The target, a DUF6884 domain-containing protein from Actinomycetes: MTLRPPTTRVLAPDQGLIILNCSRRKLVTAAPVEALDLYQGGCVPSAREHFAADPARRARIRILSGAHGLLRPETLISTYDHRLTTRAAAARLHERTVAAQLDTELADAPSLRHVLILVEPLYLHALQRVFDHSARFGQITIIPDPRAWCDGVPYLRDWGWA

The starting design, a 73-residue minibinder: MTEEDERVRRAFMALFKLFLEALEANHNGSPAVPAIKRAMQQVLDDNSDLGITLDLKPGDDGSRFILTFHPKN

In silico complex, binder last:
Amino acid sequence: MTLRPPTTRVLAPDQGLIILNCSRRKLVTAAPVEALDLYQGGCVPSAREHFAADPARRARIRILSGAHGLLRPETLISTYDHRLTTRAAAARLHERTVAAQLDTELADAPSLRHVLILVEPLYLHALQRVFDHSARFGQITIIPDPRAWCDGVPYLRDWGWA
Amino acid sequence: MTEEDERVRRAFMALFKLFLEALEANHNGSPAVPAIKRAMQQVLDDNSDLGITLDLKPGDDGSRFILTFHPKN
Repeated sequence: MTLRPPTTRVLAPDQGLIILNCSRRKLVTAAPVEALDLYQGGCVPSAREHFAADPARRARIRILSGAHGLLRPETLISTYDHRLTTRAAAARLHERTVAAQLDTELADAPSLRHVLILVEPLYLHALQRVFDHSARFGQITIIPDPRAWCDGVPYLRDWGWA
Repeated sequence: MTEEDERVRRAFMALFKLFLEALEANHNGSPAVPAIKRAMQQVLDDNSDLGITLDLKPGDDGSRFILTFHPKN
């Protein structure tokens, strides 16, 4: 006899990953700050608020920066003024930086199965490596608008990350 | 990597590239979006034995697409 699984499935932190876009609007500061605190636009402020009381899941946020690739939320960075403007630049960021970062993400979290991506269309060209690993995922969701947090919330609720 | 995993990878890479083309076509006002969606469906049909699915739906404002891939059940 097979026991029924619990009626509520909640993803553990290492089973999910959330990739957000950097924003032009940044905290005005002379000193480096955590990446999660730097960006004042797009989905980052909403994600910061959403996970304010859940540091384990907050740690699963990545912020895609044209200058830095994928930033962990606690990474100390200084403000900067750099954005991707061409497919070629996004492809170079992917080749030089993001592909290896994604390989490391998967190696460090072998149970990762669900990815939520909220980045503008141009920045998606920097994330192609996700699809090289697609056979291991149960869900990859792409919302090609860096400001559309409300569209992402239902997917987080389905993960039990509400 | 198994041969089935490689087929899944190739199918989803093709779907992702078509999605990027659909986004660009939509941004540019091109009438190609329906044809690109049909091409995406053809990739799914050609690989129907893999058990993968794709959900393509509008966002809240109706002007953009949300794409959800389900590589395996």

The site has two parts. The binder's first helix lies across a largely helical target surface, where hydrophobic L124 and F131 sit among polar residues such as R87, Q128 and D132. The binder's second strand pairs with the target strand carrying I140 and I142. Residues numbered up to 73 here are the binder's, and higher numbers are the target's.

Nothing is measured in a lab: structures and outcomes alike are computed. Each step modifies the incumbent, the best design so far, and its substitutions carry forward only if it takes the lead.

Q: What do T68V and K72L do together?

A: Predicted affinity is about the same. On the second strand, valine gives up threonine's hydrogen bond to target T141, keeps Q139 and adds Y155. In the following loop, leucine touches A135 just as lysine does.

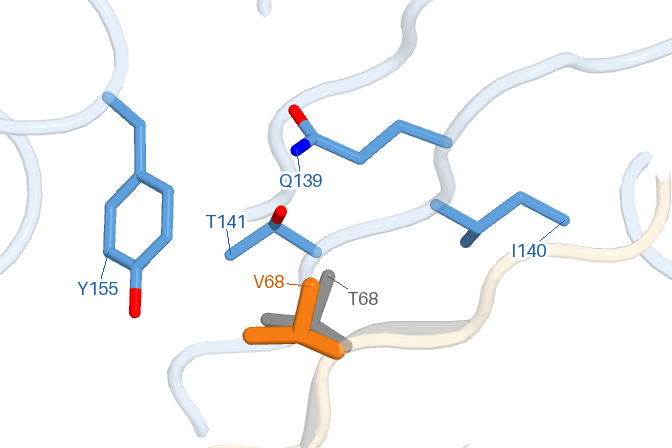
T68V near target Q139, I140, T141 and Y155, with the old side chain gray, the new one orange and target residues blue. These views use one predicted model apiece and draw its polar contacts as dashes; some don't hold up in repeat predictions, and the text doesn't count them.

Q: How about F69R with P71K?

A: The pair is predicted to impair binding. F69 rests against target F131 and I140, whereas arginine hydrogen-bonds to the backbone of S134 and F137. Lysine trades proline's contacts with those two residues for G138. Lost hydrophobic packing may contribute, but the two effects cannot be separated.

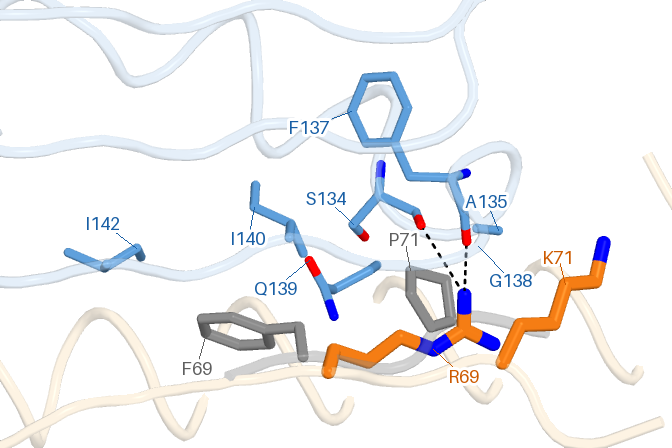
F69R and P71K with target S134, A135, F137, G138, Q139, I140 and I142.

Q: What happens when E24Q removes a charge from the first helix?

A: The variant ties in silico. A salt bridge to target R87 becomes a hydrogen bond, suggesting that a neutral partner serves about as well.

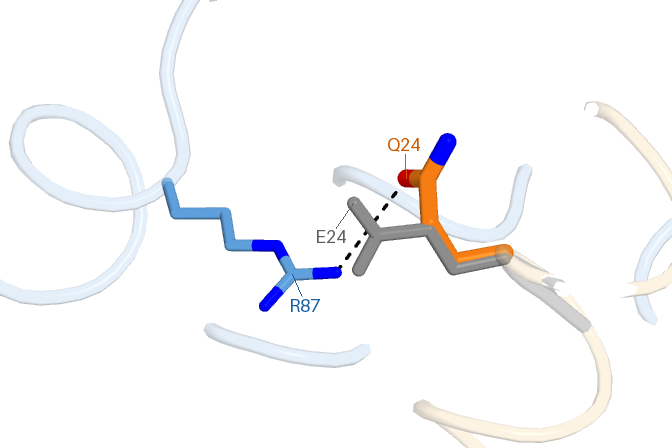
E24Q beside target R87.

Q: What comes of two tyrosines, F19Y and L67Y?

A: Predicted affinity decreases sharply. In the incumbent, helix residue F19 meets target I142 and P144, while L67 pairs with the I142 backbone. Hydroxyls or extra bulk may suit this greasy patch poorly, but the variant cannot be placed reliably enough to read its contacts.

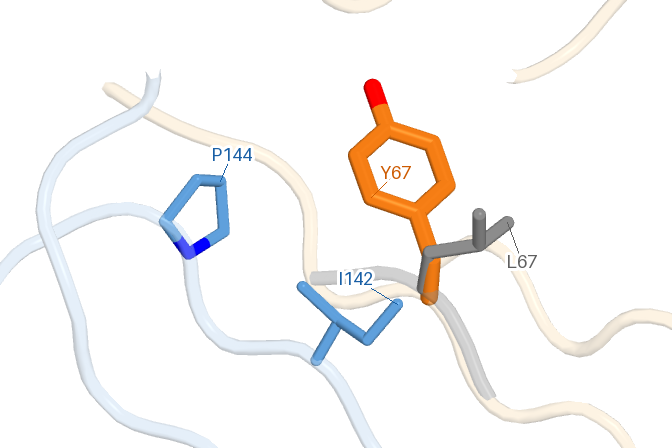
L67Y with target I142 and P144.

Q: And K72M on its own?

A: The score is essentially level. Methionine lets go of target A135, so this loop contact appears dispensable.

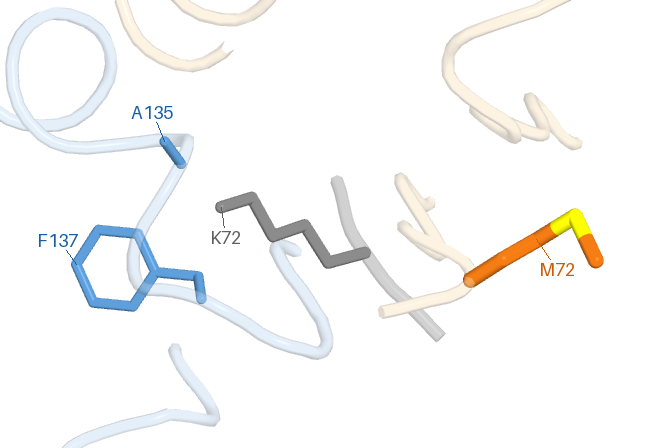
K72M near target A135 and F137.

Q: How do K17L and F65M fare?

A: They outperform the incumbent in silico, and both carry forward. Before and after, helix position 17 only grazes target Q128, and strand position 65 only brushes I142 and P144. Elsewhere, R64 and H70 gain contacts while I66 and P71 lose some. None of this clearly explains the gain or credits either substitution.

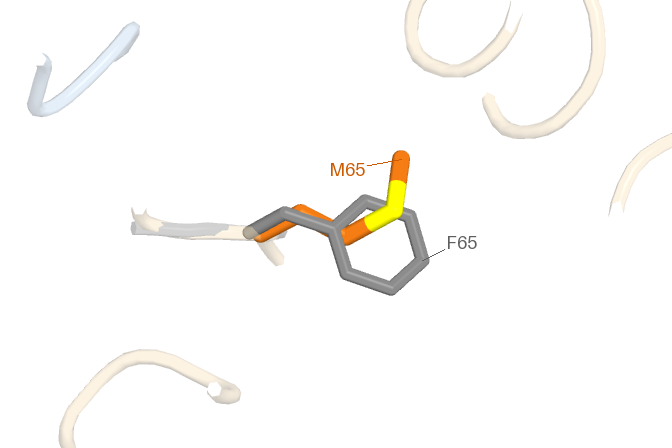
F65M, with no target residue near enough to draw.

Q: What does L17S do to that new leucine?

A: Predicted affinity is lower. Serine loses the glancing contact with target Q128, M13 and F16 also leave Q128, and L20 leaves H125. Serine favors helices less than leucine does, which may unsettle this face.

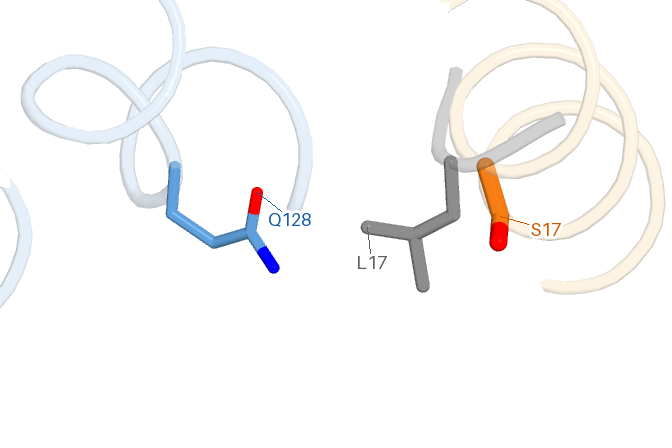
L17S beside target Q128.

Q: What about an aromatic ring, with E24Y?

A: Predicted binding hardly moves. Tyrosine replaces the salt bridge by lying against target R87, P121 and H125, with a hydrogen bond to H125. Touching more residues does not automatically make a better design.

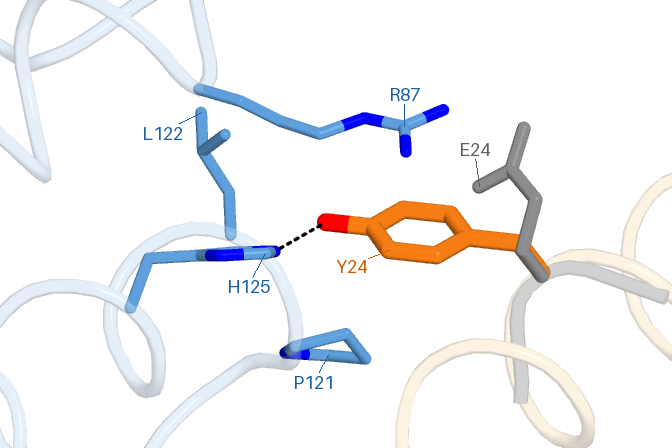
E24Y among target R87, P121, L122 and H125.

Q: How does the middle of the helix respond to F16W?

A: The variant is far inferior by the score. F16 nestles among target L124, Q128, F131 and I142. Tryptophan keeps the others but loses I142, so the larger ring probably fits poorly between the target's helix and strand.

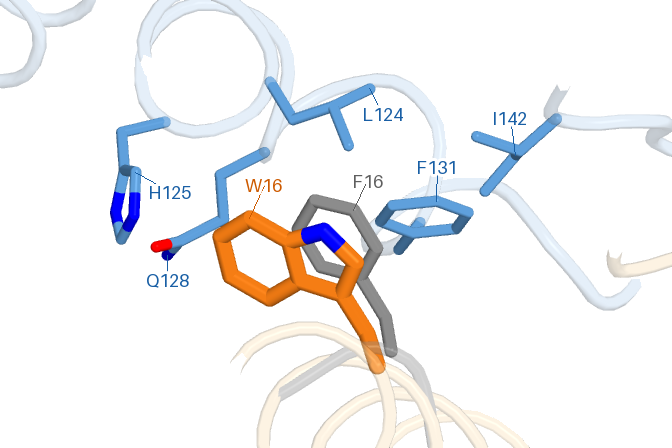
F16W with target L124, H125, Q128, F131 and I142.

Q: What does F69R do alone?

A: Predicted affinity increases, making this the new incumbent. Arginine gives up the ring's packing with target F131 and I140 and hydrogen-bonds to the A135 backbone. The binder also shifts: position 69 now pairs with G138 instead of I140, and L67 with I140 instead of I142.

The strand has slid by two residues, plausibly a better arrangement, with arginine facing a loop that offers backbone oxygens. The earlier F69R variant includes P71K and lacks K17L and F65M, so either difference could explain the opposite outcome.

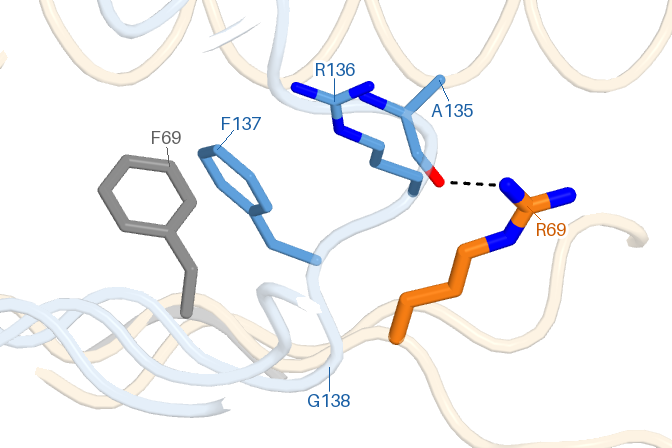
F69R with target A135, R136, F137 and G138, the old binder laid onto the new pose.

Q: What follows from F19M plus L20P?

A: The pair underperforms badly in silico. Methionine keeps target P144 but loses I142. Proline retains L124 and H125 and adds P121, and the binder moves. Proline disrupting the helix is a likely cause, though neither substitution is tested alone.

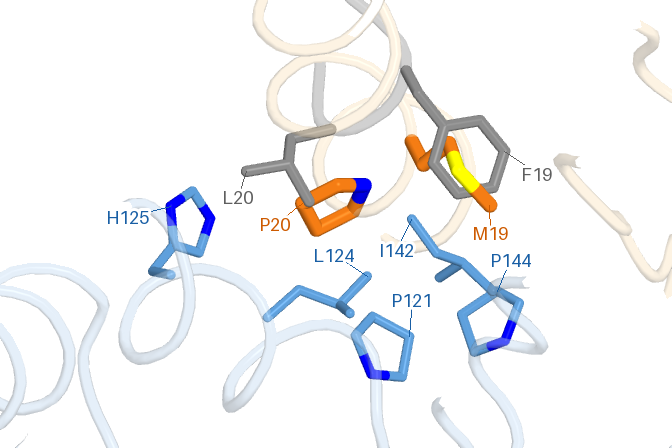
L20P and F19M with target P121, L124, H125, I142 and P144.

Q: What is the effect of D5E, near the start of the helix?

A: Predicted affinity is much lower. Aspartate touches target A135, while the longer glutamate finds no stable partner. Farther along, F12, F16 and F19 each lose a contact, hinting that the whole helix sits less well despite the unchanged charge.

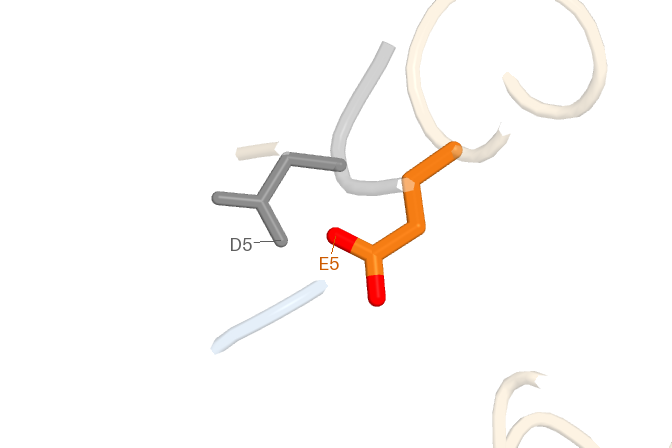
D5E, with the old binder overlaid on the new pose and no target residue close enough to show.

Q: How does the strand take L67W?

A: This is predicted to impair binding severely. Tryptophan keeps the backbone hydrogen bond to target I140 and adds packing there, but T68 loses its hydrogen bond to Q139 and F16 leaves Q128. The bulky ring may crowd the seam between strand and helix.

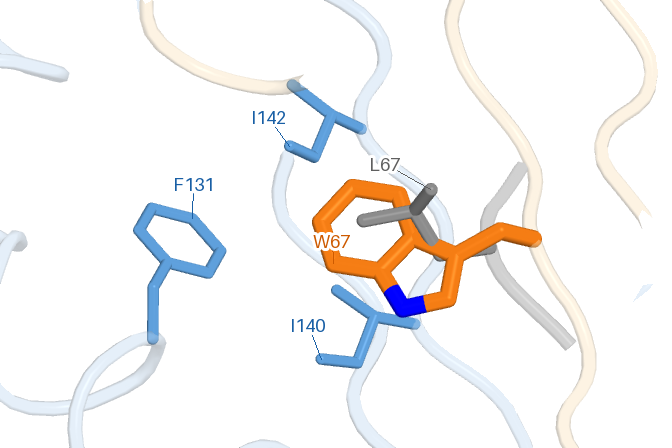
L67W with target F131, I140 and I142.

Q: And swapping one positive residue for another, R9K?

A: The two designs are comparable by the score. Lysine still touches target D132 from the helix but forms no salt bridge, suggesting that the bridge adds little.

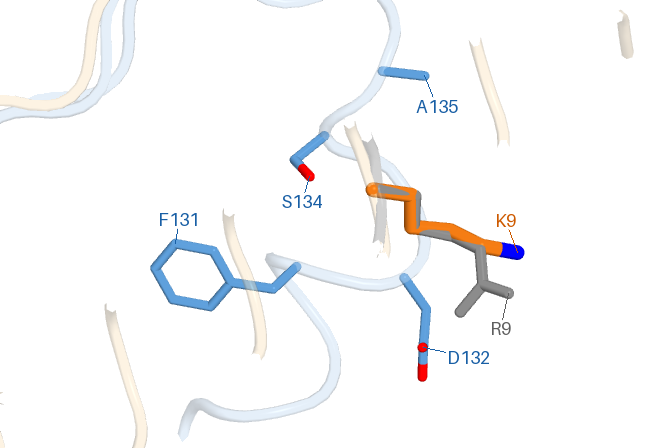
R9K near target F131, D132, S134 and A135.

Q: What does P58V do in the first strand?

A: It is predicted to improve binding and joins the incumbent. Neither residue makes lasting contact with the target. Elsewhere, V8 gains A135, S63 gains P144, and D61 moves away from the like-charged D145, though R64 loses contacts. Valine suits strands better than proline, so the benefit may come through the binder's own fold.

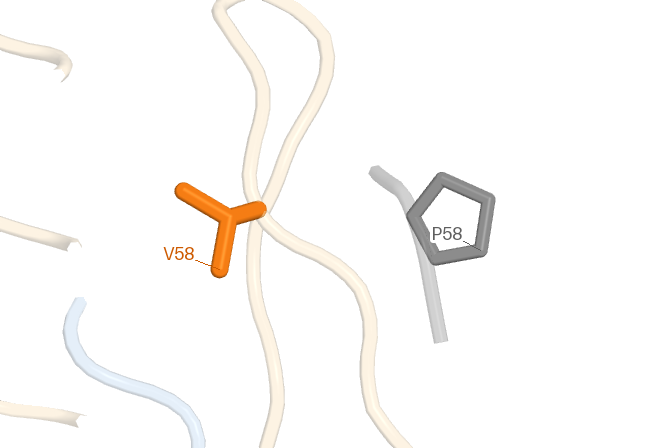
P58V, with the old binder superimposed on the new pose and no target residue within drawing range.

Q: What about M65P in the second strand?

A: Predicted affinity decreases steeply. M65 now shares a backbone hydrogen bond with target I142. Proline merely skims I142, I143 and P144, and the binder shifts. Lacking a backbone NH, it probably breaks the strand pairing.

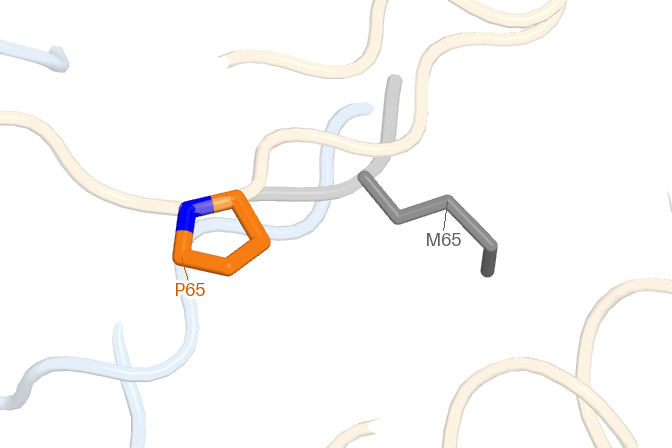
M65P, with the old binder laid over the new pose and no target residue near enough to include.

Q: What happens when F12T shrinks a helix side chain?

A: Predicted affinity holds roughly steady. Threonine keeps the contact with target S134 and adds a hydrogen bond to it, so a ring seems unnecessary here.

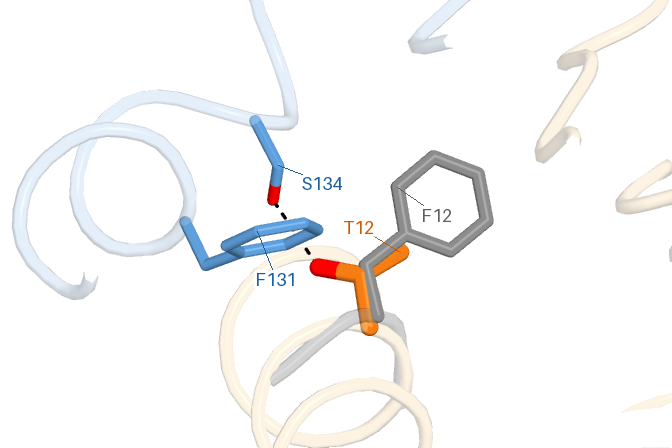
F12T beside target F131 and S134.

Q: What does reversing a charge with E24R do?

A: It performs about equally in silico. The salt bridge disappears, and arginine lies against target R87 despite their like charges. This position appears to care little about charge.

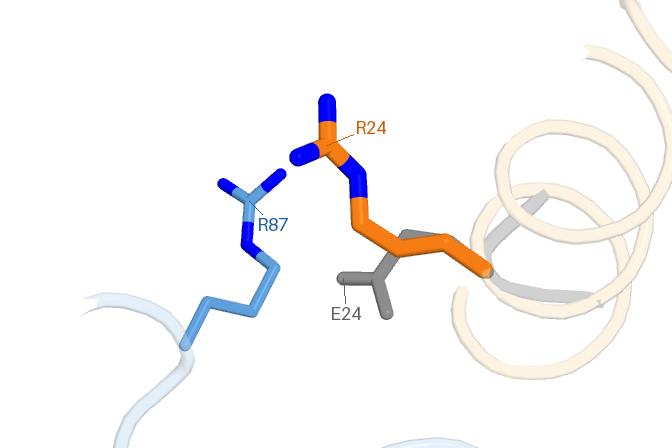
E24R beside target R87.

The best design overall carries K17L, P58V, F65M and F69R. It is far superior to the start by the score, and its interface is modelled with confidence.

Its sequence: MTEEDERVRRAFMALFLLFLEALEANHNGSPAVPAIKRAMQQVLDDNSDLGITLDLKVGDDGSRMILTRHPKN

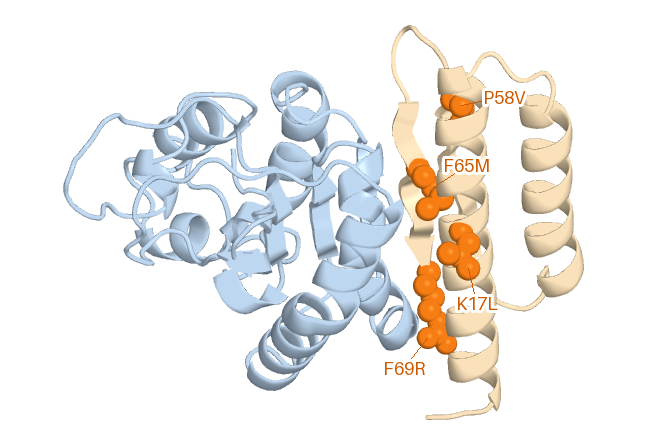
The final complex, with the target pale blue, the binder pale orange and side chains that differ from the start as orange spheres.

For this target, the predictions favor a hydrophobic helix face beside a well-paired strand. On the binder's helix, M13, F16, F19, L20 and L23 cover the target patch around L124, F131, I142 and P144. Phenylalanine is strongly preferred to tryptophan at 16, as is aspartate to glutamate at 5, and leucine beats serine at 17. F19 and L20 change only alongside other substitutions, and M13 and L23 are untested.

On the strand, the favored arrangement pairs the backbones of M65, L67 and R69 with target I142, I140 and G138. It uses a moderately sized hydrophobic residue at 67 and, in this background, an arginine at 69 that reaches the target's backbone. Away from the interface, valine is preferred to proline at 58.

Binder positions 9, 12, 24 and 72 tolerate the replacements tried, and the salt bridges at 9 and 24 look optional. The predictions argue against oversized rings at 16 and 67, and against proline within the pairing strand or, probably, the contact helix.